Client: My target is the GOLD domain of transmembrane emp24 domain-containing protein 1 from Pongo abelii: KQCFYQSAPANASLETEYQVIGGAGLDVDFTLESPQGVLLVSESRKADGVHTVEPTEAGDYKLCFDNSFSTISEKLVFFELIF

The starting design is a nanobody: QVQLVESGGGLVQAGGSLRLSCAASRYIEGVSFTAWFRRAPGKEREFVAAITIDNDDTYYADSVKGRFTISRDHAKNTVSLQMNSLRPEDTAVYYCAIQARYFDPDYGQWITYWGQGTRVTVSA

Structure prediction before any mutation:
Amino acid sequence: KQCFYQSAPANASLETEYQVIGGAGLDVDFTLESPQGVLLVSESRKADGVHTVEPTEAGDYKLCFDNSFSTISEKLVFFELIF
Amino acid sequence: QVQLVESGGGLVQAGGSLRLSCAASRYIEGVSFTAWFRRAPGKEREFVAAITIDNDDTYYADSVKGRFTISRDHAKNTVSLQMNSLRPEDTAVYYCAIQARYFDPDYGQWITYWGQGTRVTVSA
């Protein structure tokens, strides 16, 4: 499981896109939490996803990619953040 | 301002080969990996291949395994995609992308750079 933090200003638009490009099964669990800890996105065993948060809260958004359901290998994930 | 420049595209007959190259206009700090994507007319963008910076591990879409090879030239700091045994379904605009960790105290740690694309046409 790897988590990343992305700072955002208040009242902006944040688009996240991810795509699994390597690893067994080509899927991953994805979560996105607000700076206040609210779970905004929860997807299980997806190969890709696109999500928009608007308006943003000020602070650090937490993005996590989790492959604990896989017993074989690490995954390589391509992701973009667009304001 | 960083720009990625792809080169090496063109027209080739089925069964032929092309070698694409991707170079950055200036140094990019914090690169995690370089990837190639492609977009055929009327289709969504498709992952093709990737190579990581720290250990040169390579990854390929199933549709290109055994035919395409991604590599880095450490001296020139370029990434190439050798495409062999080309098929008409490989016809697309090919884009390189670099994903880097970028420290911006206001906005975060990751940025993706894209090239403008190079066209590859494979005739039957």
């Amino acid at each position: 499981k790897q988590c990343f933090y992305q700072s955002a200003p208040a009242n902006a638009s944040l688009e996240t896109e991810y795509q699994v490009i390597g690893g067994a099964g080509l899927d991953v669990d994805f979560t996105l939490e607000s700076p206040q800890g609210v779970l905004l996105v929860s997807e299980s065993r997806k190969a890709d996803g696109v999500h928009t948060v608007e308006p943003t809260e000020a602070g650090d958004y937490k993005l996590c990619f989790d492959n604990s359901f896989s017993t074989i290998s690490e995954k390589l994930v391509f992701f973009e953040l667009i304001f | 301002q960083v720009q990625l420049v792809e080169s090496g595209g063109g027209l080739v007959q089925a069964g032929g080969s092309l070698r694409l190259s991707c170079a950055a206009s200036r140094y990019i700090e914090g690169v995690s990996f370089t990837a190639w994507f492609r977009r055929a007319p009327g289709k969504e963008r498709e992952f093709v291949a990737a190579i990581t910076i720290d250990n040169d591990d390579t990854y390929y879409a199933d549709s290109v395994k055994g035919r395409f090879t991604i590599s880095r030239d450490h001296a020139k700091n370029t990434v190439s995609l050798q495409m062999n045994s080309l098929r008409p379904e490989d016809t697309a605009v090919y884009y390189c992308a670099i994903q880097a960790r970028y420290f911006d105290p206001d906005y975060g740690q990751w940025i993706t750079y894209w090239g403008q694309g190079t066209r590859v046409t494979v005739s039957a």

How does it sit on the target?

Consultant: The predictions give it no reliable position. Every structure and binding verdict here comes from computation, not measurement. Residues are numbered sequentially along each chain, without an antibody numbering scheme, and all replacements are in the binder.

Client: What does Trp110Asn in CDR3 do?

Consultant: With the start unplaced, Trp110 has no contacts to describe. The replacement is predicted to be beneficial, and this variant becomes the parent sequence, the one to build on and compare against. Asn110 makes no consistent target contact, so the gain may come from removing a bulky ring that hinders docking.

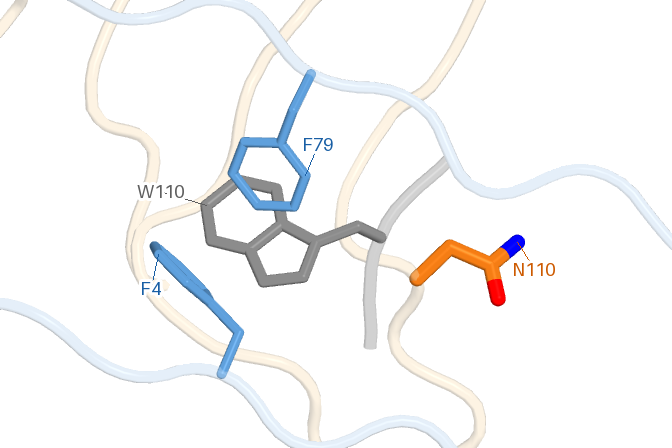
Trp110Asn near target Phe4 and Phe79, with the old side chain gray, the new one orange and target residues blue. The close-ups each come from a single predicted structure, whose polar contacts are dashed; only those that persist from model to model count as bonds in the text.

Client: And Val31Ile in CDR1?

Consultant: Val31 has no regular partner on the target. The change is predicted to be neutral, and the parent sequence stays. Ile31 finds no partner either, which probably explains the indifference, although some contacts rearrange elsewhere.

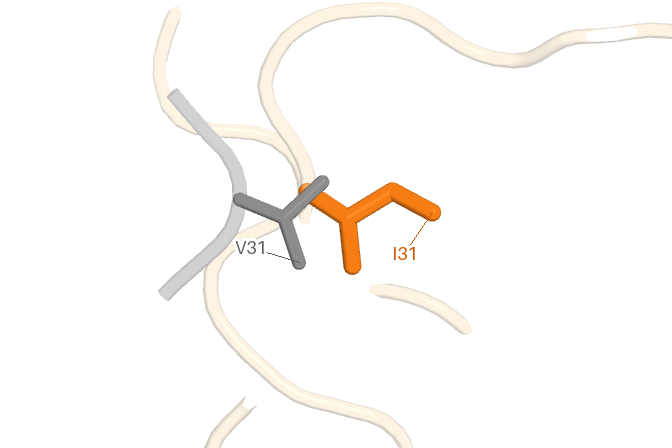
Val31Ile, with no target residue close enough to draw.

Client: How about Thr112Val in CDR3?

Consultant: Thr112 rests on target Phe78 and hydrogen-bonds to the backbone of target Phe79. The modelled interaction is about as strong as before, so threonine stays. Valine lacks the hydroxyl for that bond but touches target Phe78 and Glu80, suggesting a roughly even trade.

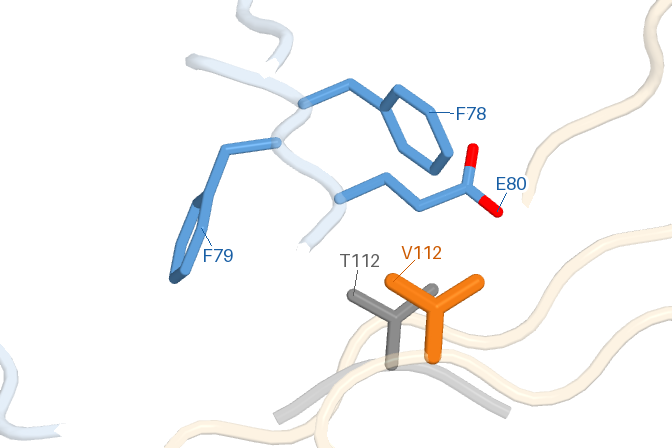
Thr112Val beside target Phe78, Phe79 and Glu80.

Client: What happens with Phe33Leu in CDR1?

Consultant: Phe33 lies against a hydrophobic patch formed by target Ile21, Leu76, Val77 and Phe78. The modelled interaction gets weaker, and the variant is dropped. The binder no longer has a dependable placement. Leucine is hydrophobic too, but may be too small to span the patch.

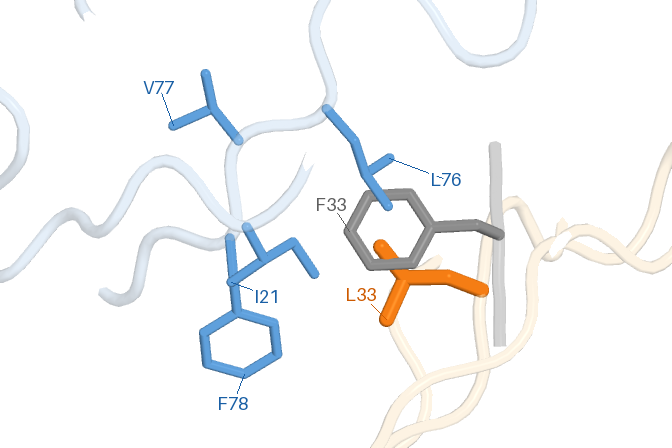
Phe33Leu with target Ile21, Leu76, Val77 and Phe78.

Client: What about Phe33Ala + Ile111Arg + Thr112Val?

Consultant: Phe33 covers that patch, Ile111 touches target Phe4, Phe79 and Leu81, and Thr112 meets target Phe78 and Phe79. The combination is predicted to be deleterious and is set aside. No clear docking emerges. Removing a ring and putting a charge among hydrophobic groups are both plausible causes, but their effects cannot be separated.

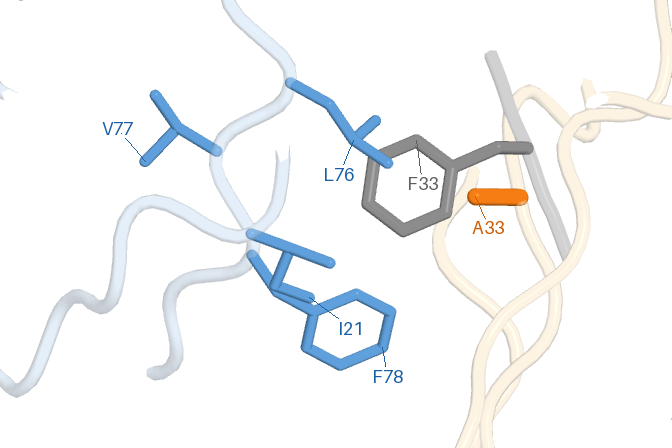
Phe33Ala with target Ile21, Leu76, Val77 and Phe78.

Client: How does Arg101Tyr + Phe103Pro in CDR3 fare?

Consultant: Arg101 only grazes target Gln2 and Phe4, while Phe103 leans on target Tyr5 and Gln6. The pair is predicted to be neutral and is not kept. Tyr101 settles against target Phe4, and Pro103 has no lasting contact. Hydrogen bonds appear to target Gln6 and Ser7 while contacts with target Phe79 are lost, so gains and losses may cancel.

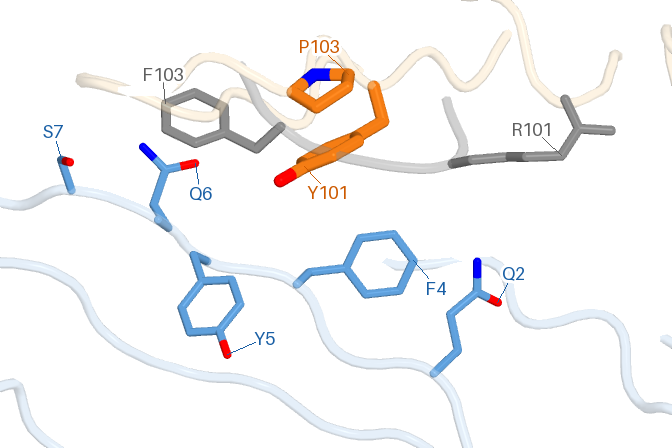
Arg101Tyr + Phe103Pro with target Gln2, Phe4, Tyr5, Gln6 and Ser7.

Client: And Ala50Tyr in CDR2?

Consultant: Ala50 lightly brushes target Ile21 and Leu76. With tyrosine the modelled interaction gets far weaker, so alanine stays. The binder cannot be placed with confidence, perhaps because a large ring does not fit a space suited to a methyl group.

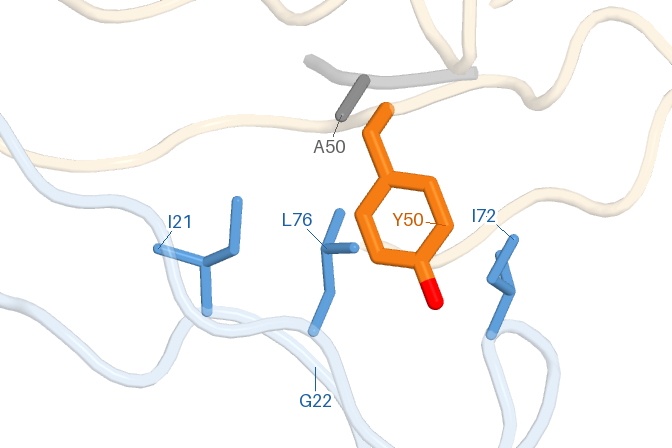
Ala50Tyr near target Ile21, Gly22, Ile72 and Leu76.

Client: What does Phe33Met give?

Consultant: The ring being replaced again contacts target Ile21, Leu76, Val77 and Phe78. Methionine is predicted to be deleterious, and the parent sequence stands. Docking becomes uncertain, as with leucine, which suggests that the patch favors a broad, flat ring over hydrophobicity alone.

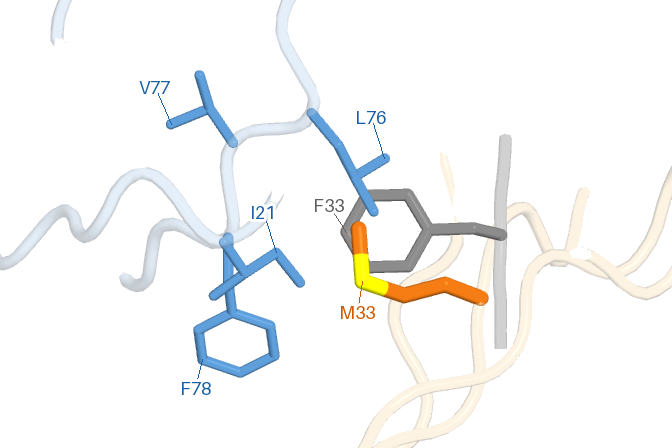
Phe33Met beside target Ile21, Leu76, Val77 and Phe78.

Client: How about Tyr59Leu + Gln99Val + Ile111Leu?

Consultant: Tyr59 in CDR2 lies over target Gly22 and Leu76. Gln99 in CDR3 touches target Phe78 and Phe79, bonding to the latter's backbone, and Ile111 meets target Phe4, Phe79 and Leu81. The modelled interaction gets weaker, and none is retained. There is no trustworthy arrangement to inspect. Valine cannot make glutamine's side-chain hydrogen bond, but any of the three could be responsible.

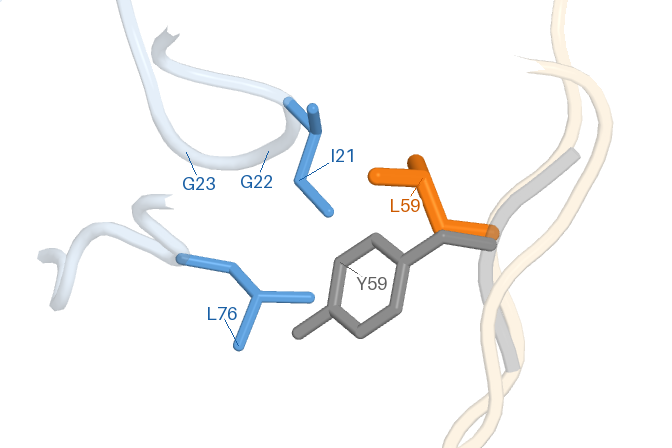
Tyr59Leu with target Ile21, Gly22, Gly23 and Leu76.

Client: What about Arg101His?

Consultant: Arg101 makes only glancing contact with target Gln2 and Phe4. Histidine is predicted to be slightly beneficial and enters the parent sequence. It sits against target Phe4, and the binder shifts. Binder Gly108 now pairs backbone to backbone with target Tyr5, Asn110 bonds to the backbone of target Phe79, and Thr52 reaches target Leu76, while a few other contacts lapse. A compact ring may suit the aromatic neighbor better than a long charged chain, though the shift could matter as much.

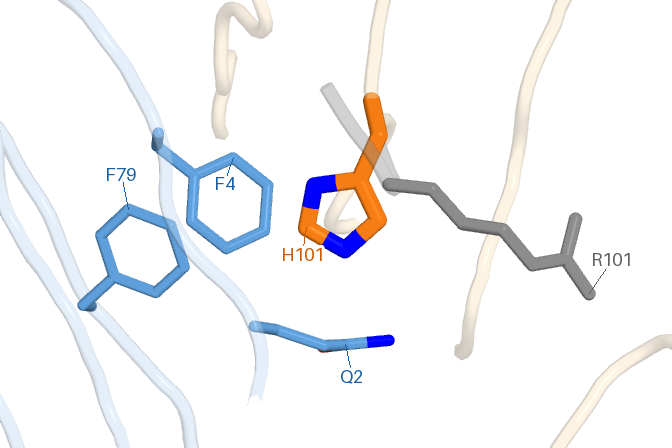
Arg101His with target Gln2, Phe4 and Phe79.

Client: What comes of Tyr107Arg + Thr112Val?

Consultant: Tyr107 in CDR3 touches target Tyr5, and Thr112 now lies against target Phe78 and Glu80. The modelled interaction is essentially unchanged, so neither is adopted. Both new residues keep those contacts, and Arg107 adds a salt bridge to target Asp60. That charge pair may only repay the loss of the tyrosine ring.

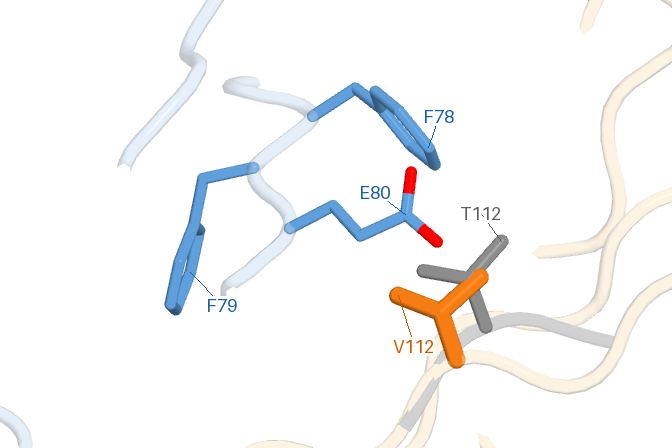
Thr112Val near target Phe78, Phe79 and Glu80.

Client: And Tyr107Arg + Gly108Leu?

Consultant: Both old residues engage target Tyr5, Tyr107 by packing and Gly108 through its backbone. The modelled interaction gets stronger, making this the new parent sequence. Arg107 still touches target Tyr5 and bridges to target Asp60. Leu108 keeps the backbone bond and adds packing against target Gln2 and Phe4. Since the previous Arg107 variant is neutral, leucine filling space that glycine leaves empty is the likelier cause, although it is not tested alone.

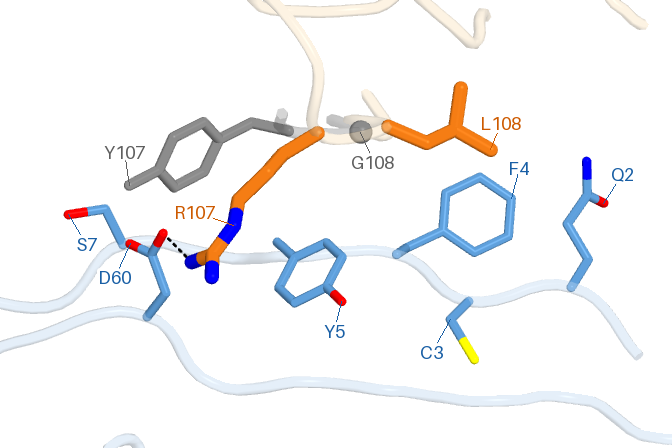
Tyr107Arg + Gly108Leu with target Gln2, Phe4, Tyr5 and Asp60.

Client: How does Phe33Ile + Ala97Met + Thr112Lys do?

Consultant: All three positions meet target Phe78: Phe33 as part of its patch, Ala97 faintly, and Thr112 while bonding to the backbone of target Phe79. This variant is predicted to be strongly deleterious and is discarded. The binder has no settled position. Losing the ring, crowding target Phe78 with longer side chains, or both could explain it.

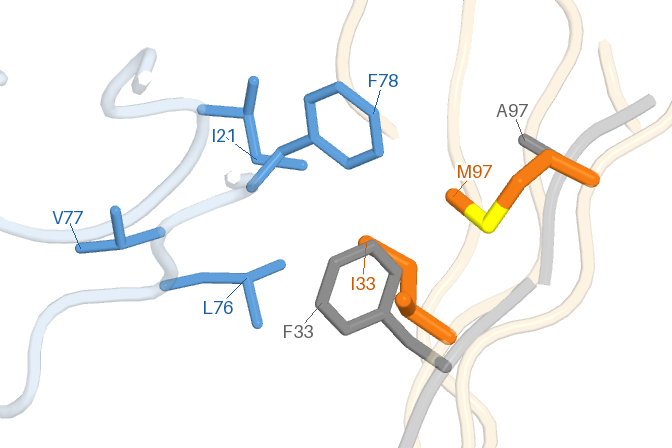
Phe33Ile + Ala97Met with target Ile21, Leu76, Val77 and Phe78.

Client: What about Tyr59Ile + Arg107Trp + Thr112Tyr?

Consultant: Tyr59 covers target Gly22 and Leu76, Arg107 engages target Tyr5 and Asp60, and Thr112 contacts target Phe78 and Phe79. The modelled interaction gets much weaker, leaving the parent sequence as it is. No credible complex forms. Tryptophan cannot keep the salt bridge, isoleucine gives up a ring, and tyrosine may be too large at 112, but the blame cannot be apportioned.

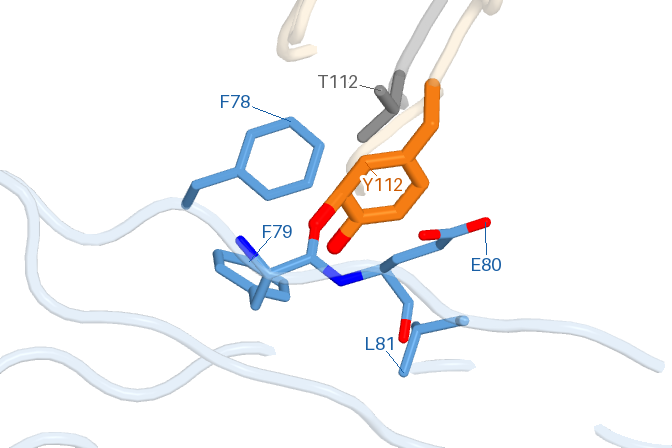
Thr112Tyr with target Phe78, Phe79, Glu80 and Leu81.

Client: And Thr52Leu + Gln109Ile + Thr112Val?

Consultant: Thr52 in CDR2 touches target Leu76, Gln109 in CDR3 skims target Phe4 and Tyr5, and Thr112 meets target Phe78 and the Phe79 backbone. The set is predicted to be beneficial, and all three join the parent sequence. Leu52 rests on target Leu76, Ile109 on target Tyr5, and Val112 on target Phe78 and Glu80. Nonpolar side chains plausibly match these largely hydrophobic partners better. Thr112Val alone is neutral in an earlier background, which hints at the other two without isolating either.

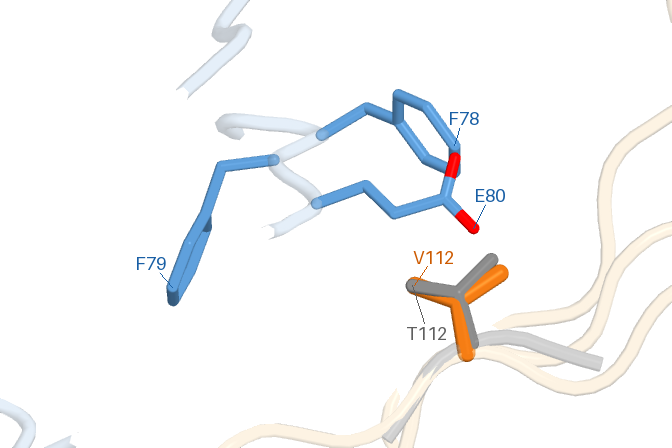
Thr112Val alongside target Phe78, Phe79 and Glu80.

Client: What does Phe33Leu + Leu108Met + Asn110Ile do?

Consultant: Phe33 occupies its usual patch, and Leu108 contacts target Gln2, Phe4 and Tyr5. Asn110 by now touches target Phe4 and Phe79 and bonds to the latter's backbone. The modelled interaction gets far weaker, so the variant is rejected. Its placement is unresolved. Phe33Leu is already unfavorable alone, and losing asparagine's hydrogen-bonding amide may add to the cost.

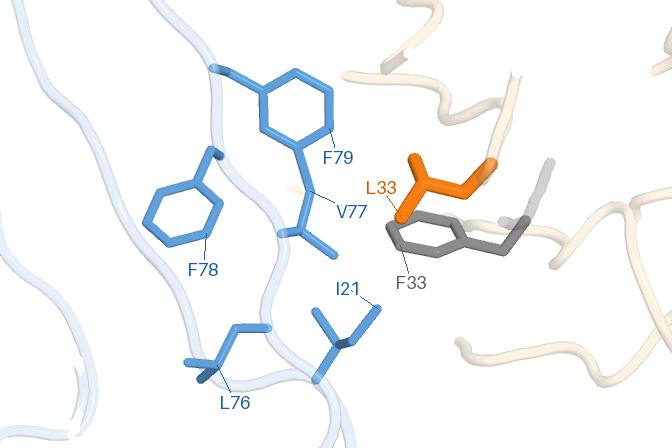
Phe33Leu near target Ile21, Leu76, Val77, Phe78 and Phe79.

Client: How about His101Val?

Consultant: His101 lies against target Phe4. Valine is predicted to be strongly deleterious, and histidine stays. Val101 still touches target Phe4, but binder Phe33 loses target Val77, Leu108 loses target Gln2, and Ile109 loses target Tyr5. The local contact does not explain so large a drop. Possibly a short, branched side chain alters the shape of CDR3.

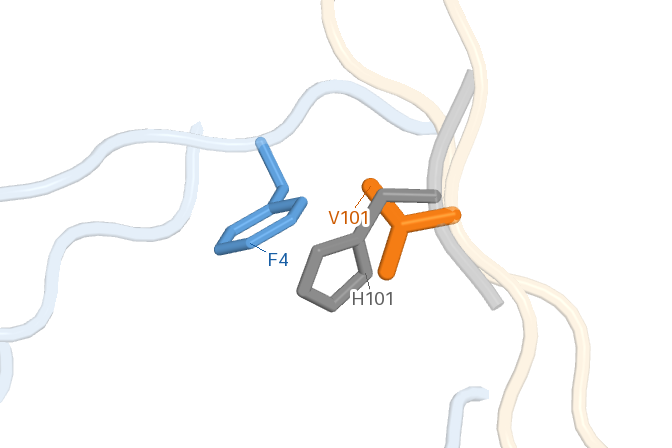
His101Val beside target Phe4.

Client: And Asn55Asp + Pro105Asp?

Consultant: Neither Asn55 in CDR2 nor Pro105 in CDR3 has a persistent target contact. The pair is predicted to be neutral and is not carried forward. The aspartates also find no partners, so their charges probably lie too far away to matter.

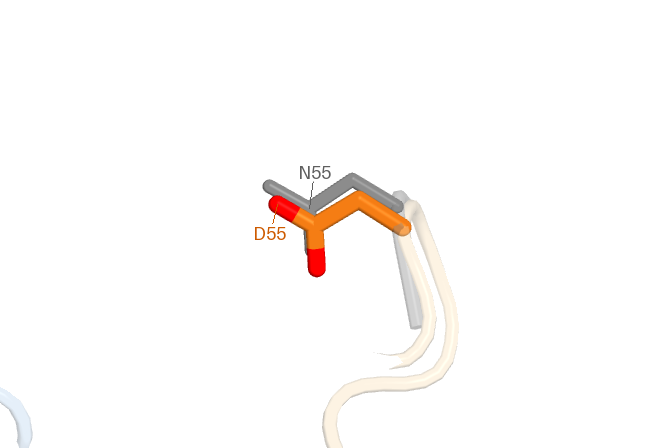
Asn55Asp, with no target residue near enough to show.

Client: Which design comes out best overall?

Consultant: The one carrying Thr52Leu + Arg101His + Tyr107Arg + Gly108Leu + Gln109Ile + Trp110Asn + Thr112Val. Its modelled interaction is far stronger than the start's, though confidence in the predicted interface is only moderate. Its sequence is: QVQLVESGGGLVQAGGSLRLSCAASRYIEGVSFTAWFRRAPGKEREFVAAILIDNDDTYYADSVKGRFTISRDHAKNTVSLQMNSLRPEDTAVYYCAIQAHYFDPDRLINIVYWGQGTRVTVSA

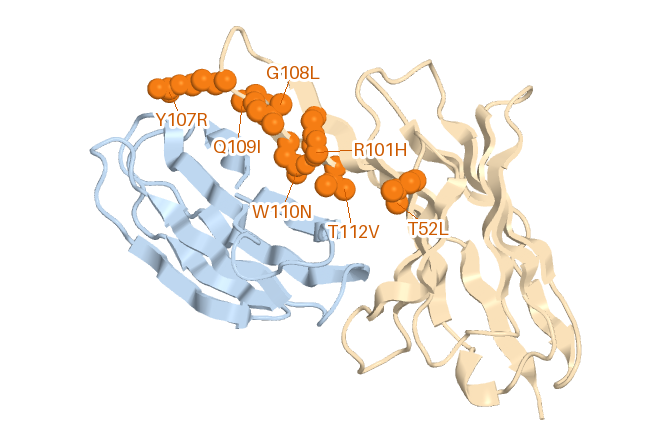
The whole final complex, with the target pale blue, the binder pale orange and side chains that differ from the start as orange spheres.

Client: So what does this target want from a binder?

Consultant: The predictions favor hydrophobic cover for the strand surface around target Ile21, Leu76 and Phe78. Binder Phe33 is the best-supported piece, accompanied by Leu52, Tyr59, a small residue such as valine at 112, and framework Phe37, Phe47 and Trp114. Along target Phe4 and Tyr5, they favor histidine at binder position 101 and, on evidence from combined replacements, aliphatic side chains at 108 and 109.

Polar contacts complete the modelled interface. Binder Gln99 and Asn110 bond to the backbone of target Phe79, the Leu108 backbone pairs with target Tyr5, and Trp114 bonds to target Glu80. Binder Arg45 and Arg107 form salt bridges with target Glu17 and Asp60, respectively.

The predictions disfavor trading the ring at binder position 33 for an aliphatic side chain, placing tyrosine's bulk at 50, or putting valine at 101. Less certainly, since these changes come only in combinations, they argue against large residues at 112 and against giving up Tyr59 or the amides at 99 and 110.